# Varying a minibinder against a bacterial DUF4399 protein

A tryptophan in a loop, just ahead of a short strand, is the landmark of this site on the target, a bacterial DUF4399 domain-containing protein.

Target sequence: MDNYIPSAKDIIGASPLFAIDNEAPAKLIVDPPLPEPLAQGRVFIQYRTENLRLLPVFGKGALDVSPRIGHIHITVDDAPWHFVDSSGETIILVGLEPGPHKVLIELADPMHKVITSETVKFTLPDPKKS

Starting minibinder, 76 residues: QRNHDELQIYEAGGIRVEFQGEILFITVTGATDAAIREMKAAIREWVEDMGFSEEELRLLHRRLEDEVYRWRLRNQ

The predicted pose of the binder on its target:
């Protein structure tokens, strides 16, 4: 059982040629939910980042890597947990109840410090309404 | 008082769930009905050990199902 996943820096050593200097600010771009799936009760949220690579690499050593590394945190409504995505693939939520919902998407560094965030709000249709 | 920063890892077939405090990592590289059932049972045991509610369990089971669904779309 692993209780620690070393970063690339921990395995290879520091990258002497790619220190983080003058990198543009990291950006998080989140699209509204795709309308056709939403009408069917399925939430598909596409997102991307700029000036930050989405990689499942964590730990203090990863803060020094260039180009910048990070991931997102996803919180649905006011759930007490958020989950991590490092893939950049569409966020898919199925089985949510009809009615209003919100999804908080946070761009985070490898130590889980939030850089920026976007909140997506939508309403799922009640299948008993026309 | 529990140490909520401690990493806890559960695996069933191609499904791996990790908890560290309020952070949840779910990785799916395979998903049979048996693996899903086993993982749901492991999550239930964890929820019960932590003293969390049935609603919190339902939320966690839903997160697992969402990730399995995403994996299936990717692998069709």

That tryptophan is target W81. Beside it, the binder's E22 and L24 form backbone hydrogen bonds with target H82 and V84, pairing the binder's third strand with the target's strand. The binder's second helix runs from target W81 across F83 toward I92 and E89.

All structures and outcomes here are computed, and no binding has been measured. Each candidate is compared with the working design, the best one so far. Residues belong to the binder unless marked as the target's.

## Candidate 1: E55R, E56D, L59V

After these three changes in the second helix, the binder is predicted to bind tighter. E55 and L59 have no steady partners, whereas R55 forms salt bridges with target D77 and E97, and V59 rests against target W81. D56 keeps its predecessor's contact with that tryptophan and adds a hydrogen bond, while E22 loses its packing against target H82.

A positive charge facing two acids plausibly helps, but the credit cannot be divided. All three changes enter the working design.

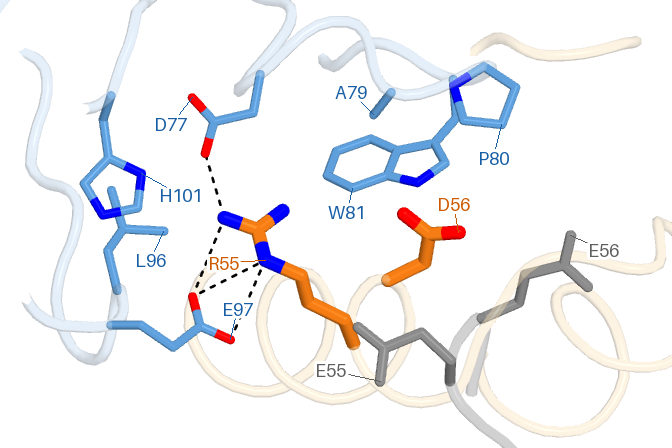
E56D and E55R near target D77, W81 and E97, with old side chains gray, new ones orange and target residues blue. Each close-up shows one of several predicted models, with close polar atoms joined by dashes; some don't hold up in repeat predictions, and the text doesn't count them.

## Candidate 2: R63G

The R63G variant is predicted to be a greatly impaired binder. In the second helix, R63 lies against target F83 and hydrogen-bonds to the backbone of target I92. With glycine, the binder cannot be placed reliably. Glycine offers no side chain for packing and tends to loosen helices, and either could matter. R63 stays.

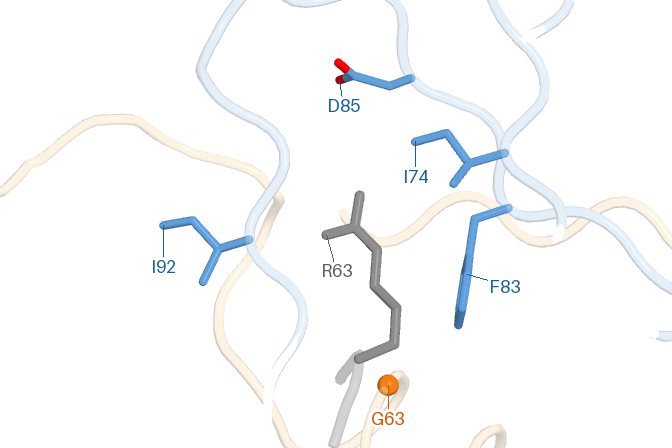
R63G beside target F83, D85 and I92.

## Candidate 3: D66S

For D66S, the computed verdict is neutral. Both side chains hydrogen-bond from the second helix to the backbone of target V94, which suggests the charge is dispensable. Packing shifts from target V94 to L93, and I23 and I26 pick up contacts with target V84 and F83, respectively, without evident benefit. The working design keeps D66.

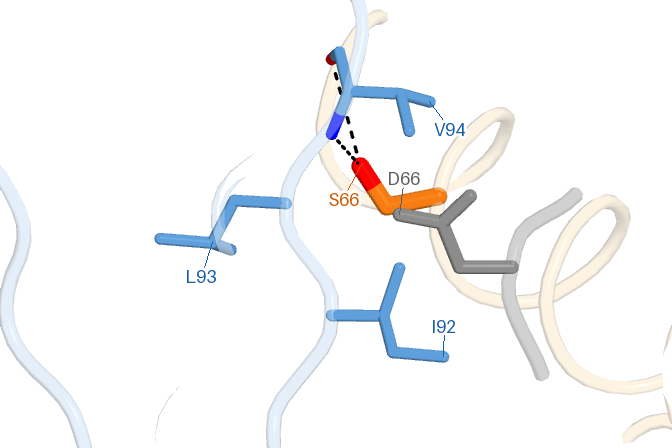
D66S beside target I92, L93 and V94.

## Candidate 4: L24M, L60F, R74L

After L24M, L60F and R74L, the binder is expected to bind far more loosely. Beforehand, L24 touches target F83, L60 touches target W81, and R74 pairs with target E89. No dependable complex emerges afterward. Crowding at the tryptophan and loss of the salt bridge are both possible causes. None of the changes is kept.

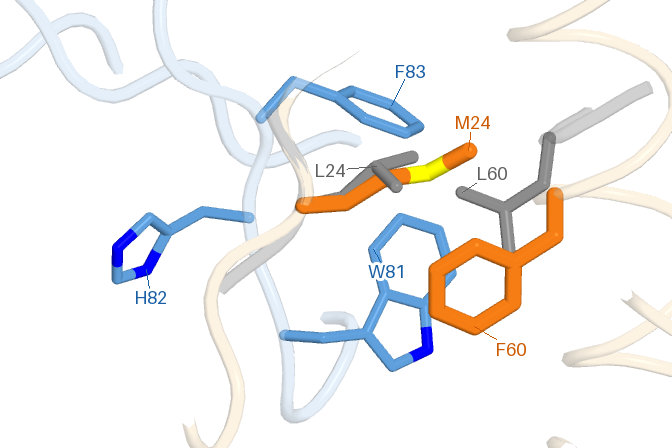
L24M and L60F near target W81, H82 and F83.

## Candidate 5: W46I, D56Y, R74H

The variant with W46I, D56Y and R74H is modelled as an impaired binder and is set aside. W46, in the first helix, and D56 both touch target W81, while R74 bridges to target E89. The new placement is uncertain, but the changes may disturb both the tryptophan's surroundings and the charge pair, since histidine is mostly neutral.

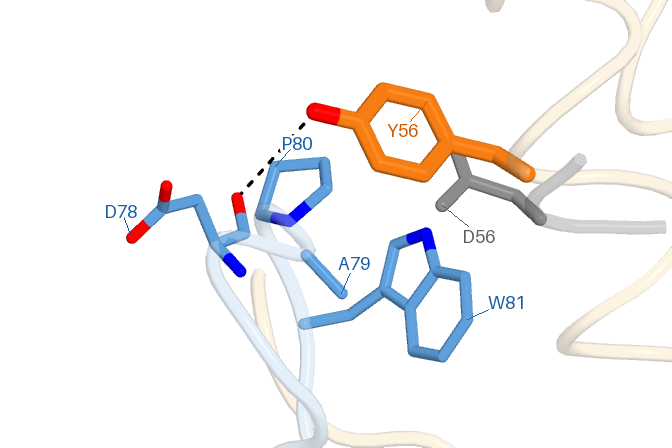
D56Y beside target P80 and W81.

## Candidate 6: E22V, L60R, R63K

For E22V, L60R and R63K, the predicted verdict is a large loss. E22, in the loop before the third strand, contacts target P80 and H82, while L60 and R63 cover target W81 and F83. The variant has no trustworthy pose and is dropped. Pressing a long, charged arginine into position 60 may be costly.

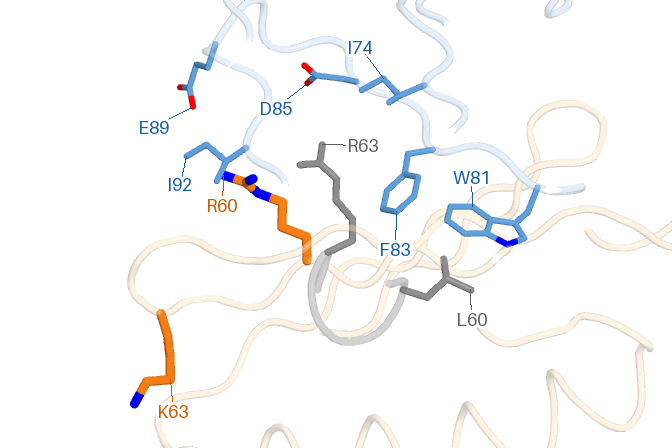
R63K and L60R, laid onto the earlier design's pose, near target W81, F83 and I92.

## Candidate 7: L60A

After L60A, the binder is predicted to bind much tighter. Alanine touches target W81 as leucine does, and now E22 and L24 reach that ring too. The smaller side chain seems to let the tryptophan settle between the binder's helix and strand. A60 joins the working design.

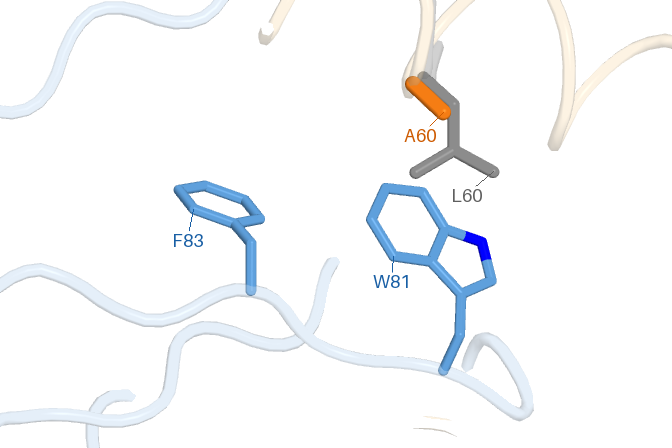
L60A beside target W81 and F83.

## Candidate 8: F52V, R62I, D66E

Combining F52V, R62I and D66E gives a severely impaired binder in the prediction. Loop residue F52 covers target P80 and W81, R62 leans on target V94, and D66 only grazes target I92, L93 and V94. The new contacts cannot be read with confidence, though valine would offer the tryptophan less surface than phenylalanine. The working design stands.

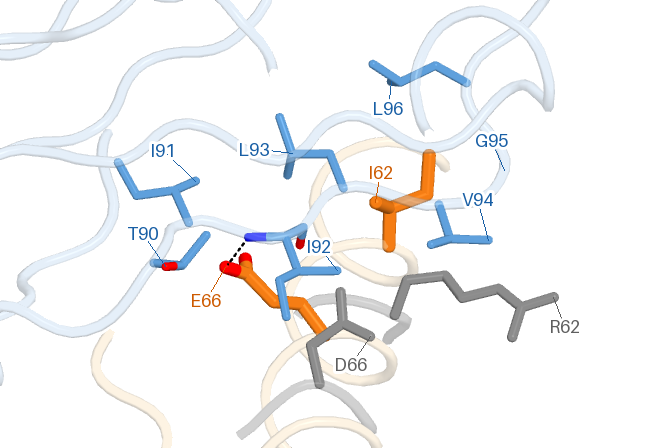
R62I and D66E near target I92, L93 and V94.

## Candidate 9: A60Y

A60Y registers as a large computed loss. Alanine fits against target W81, whereas tyrosine leaves the binder without a convincing placement. A bulky ring probably takes up the room the tryptophan needs, consistent with alanine outperforming leucine. A60 remains.

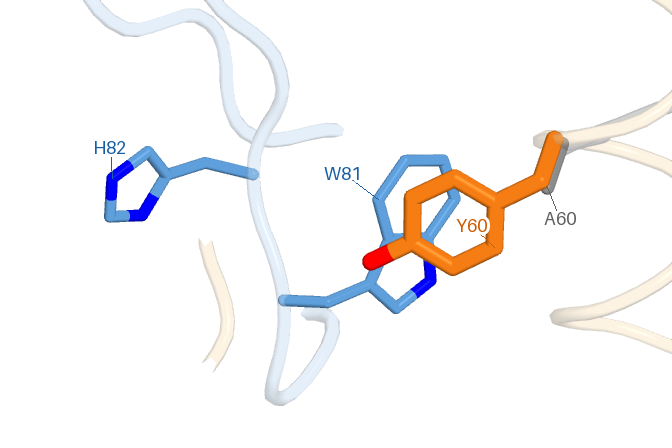
A60Y, laid onto the earlier design's pose, beside target W81 and H82.

## Candidate 10: F25L, F52P, A60I

After F25L, F52P and A60I, predicted binding is far looser. On the third strand, F25 spans target F58, V84 and H112, but leucine reaches only the valine. P52 keeps target W81 and loses target P80. I60 touches target F83 as well as W81, while E22 and V59 come off the tryptophan.

V59 shifts to target F83, and R63 trades its bond to target I92 for a salt bridge with target D85. Reduced aromatic coverage and extra bulk at position 60 may both contribute. The changes are discarded.

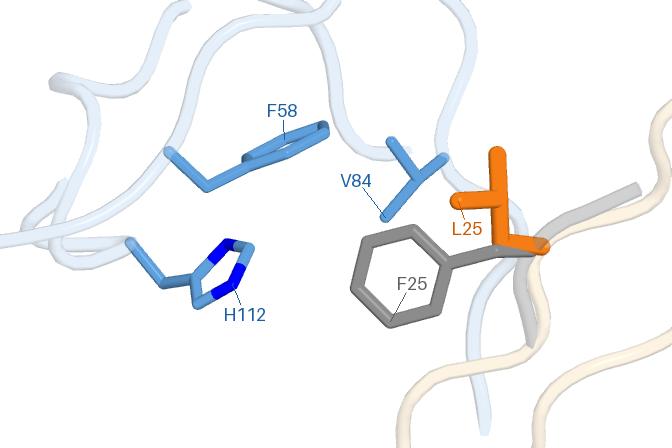
F25L among target F58, V84 and H112.

## Candidate 11: R55K, D56L, A60D

The R55K, D56L and A60D variant is expected to be a much poorer binder and is not adopted. R55 pairs with target D77 and E97, and D56 and A60 meet target W81. No reliable structure shows their replacements. Lysine keeps the charge, but leucine cannot supply the side-chain hydrogen bond, and aspartate probably suits the close fit at position 60 poorly.

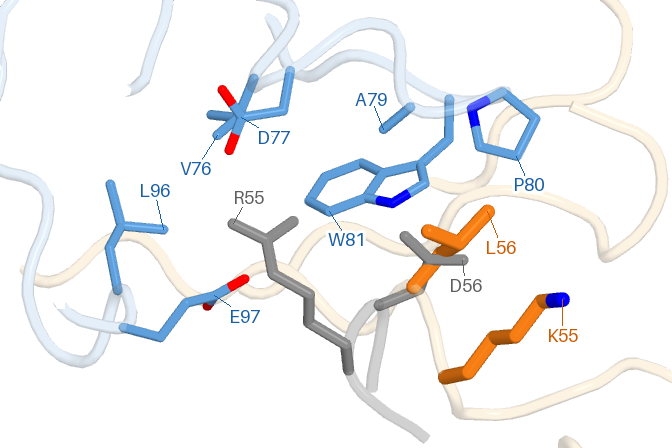
R55K and D56L, laid onto the earlier design's pose, near target D77, W81 and E97.

## Candidate 12: E22D, R55V, R63P

For E22D, R55V and R63P, the modelled verdict is a heavy loss. E22 contacts target W81 and H82, R55 the target's two acids, and R63 target F83 and I92. The variant's position is unresolved, but valine cannot form salt bridges and proline tends to break helices. Nothing carries forward.

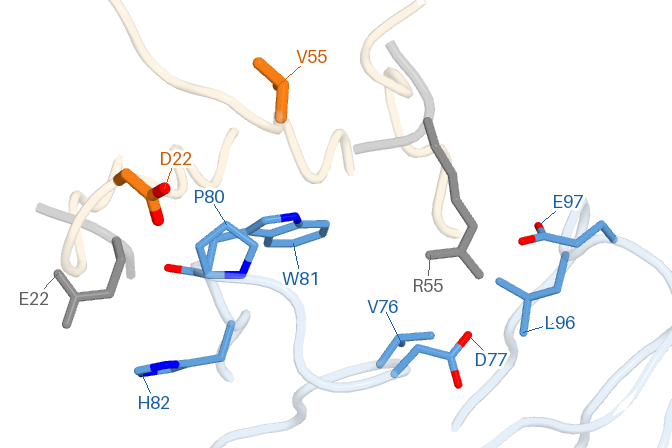
R55V and E22D, laid onto the earlier design's pose, near target D77, W81, H82 and E97.

## Candidate 13: L24Y, R55P, R63M

After L24Y, R55P and R63M, the binder is predicted to hold far more weakly. L24 fits against target W81 and F83, with R63 also on the latter ring. No credible arrangement appears for the variant. Tyrosine may crowd this spot, and proline removes the charge facing target D77 and E97. The working design is unchanged.

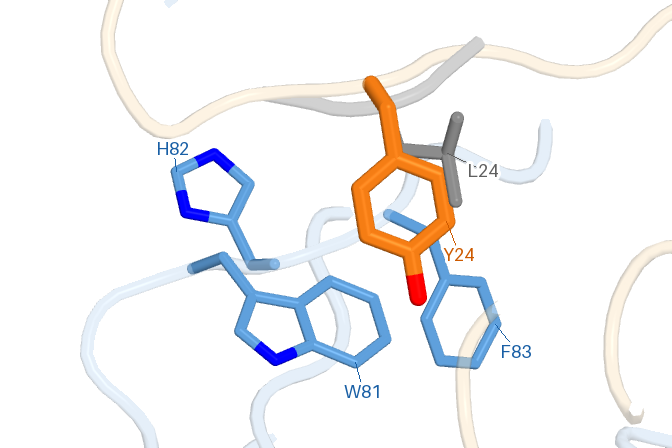
L24Y, laid onto the earlier design's pose, beside target W81, H82 and F83.

## Candidate 14: L24F

The L24F variant is computed to be an impaired binder. Phenylalanine preserves leucine's packing against target W81 and F83 and its backbone bonds to target H82 and V84, and R74 gains packing against target E89. These contacts do not explain the decline. L24 is retained.

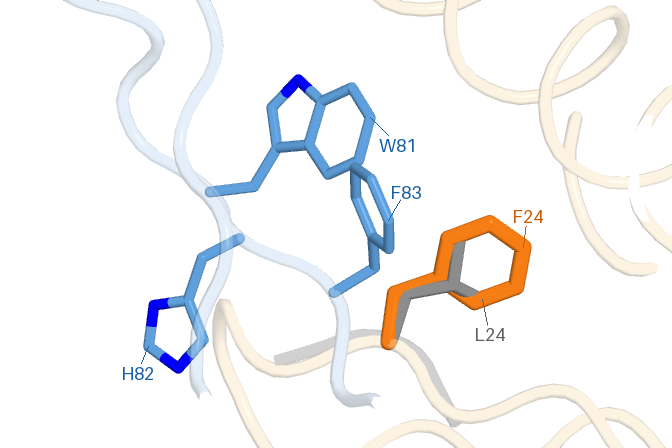
L24F beside target W81, H82 and F83.

## Candidate 15: F25L, W46Y, R70I

F25L, W46Y and R70I together bring a large predicted loss. F25 covers target F58, V84 and H112, and W46 touches target W81. R70 pairs with target E89 and bonds to the backbone of target T90, which isoleucine's side chain cannot do. With the new pose in doubt and several changes at once, the cause stays open. All three are left behind.

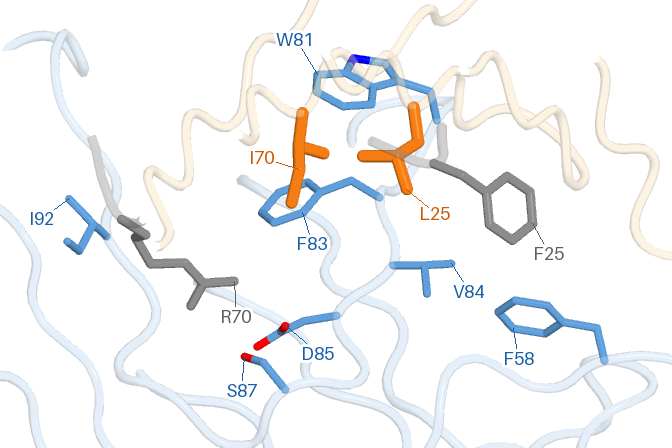
R70I and F25L, laid onto the earlier design's pose, near target F58, V84, D85 and I92.

## Candidate 16: R63V

After R63V, the binder is expected to bind much tighter. Valine gives up arginine's hydrogen bond to target I92 but stays against target F83. V59 gains target V76 and L96, and D66 packs against target L93, although R62 leaves target V94. A compact, nonpolar side chain may seat the helix better while supplying the packing that glycine lacks. V63 is kept.

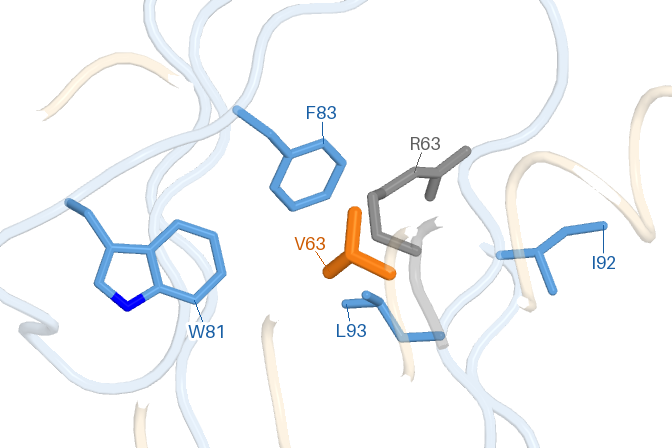
R63V near target W81, F83, I92 and L93.

## The resulting design

Candidate 16 is the best overall, carrying E55R, E56D, L59V, L60A and R63V. It is predicted to bind far better than the start, with a confidently modelled interface.

Final sequence: QRNHDELQIYEAGGIRVEFQGEILFITVTGATDAAIREMKAAIREWVEDMGFSERDLRVAHRVLEDEVYRWRLRNQ

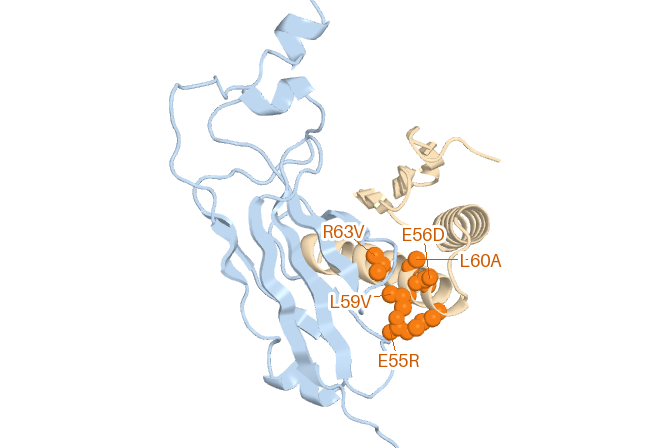
The whole final complex, with the target pale blue, the binder pale orange and side chains that differ from the start as orange spheres.

## What this target wants

The predictions favor a close enclosure of target W81 and F83. The clearest evidence, from single changes, supports tiny alanine at binder position 60, compact nonpolar valine at 63, and leucine over phenylalanine at 24. W46, F52, D56 and V59 also surround the tryptophan, the backbones of E22 and L24 pair with the target strand, and aromatic F25 covers the neighboring patch.

At the edges, the favored design sets R55, R70 and R74 against target acids, though none is tested alone. At position 66, either aspartate or serine supplies a hydrogen bond to the target backbone.

The predictions argue against bulk at 60, glycine at 63 and aromatic rings at 24. Less directly, the combined changes caution against prolines in the second helix, shrinking F25 or F52, and removing the edge arginines.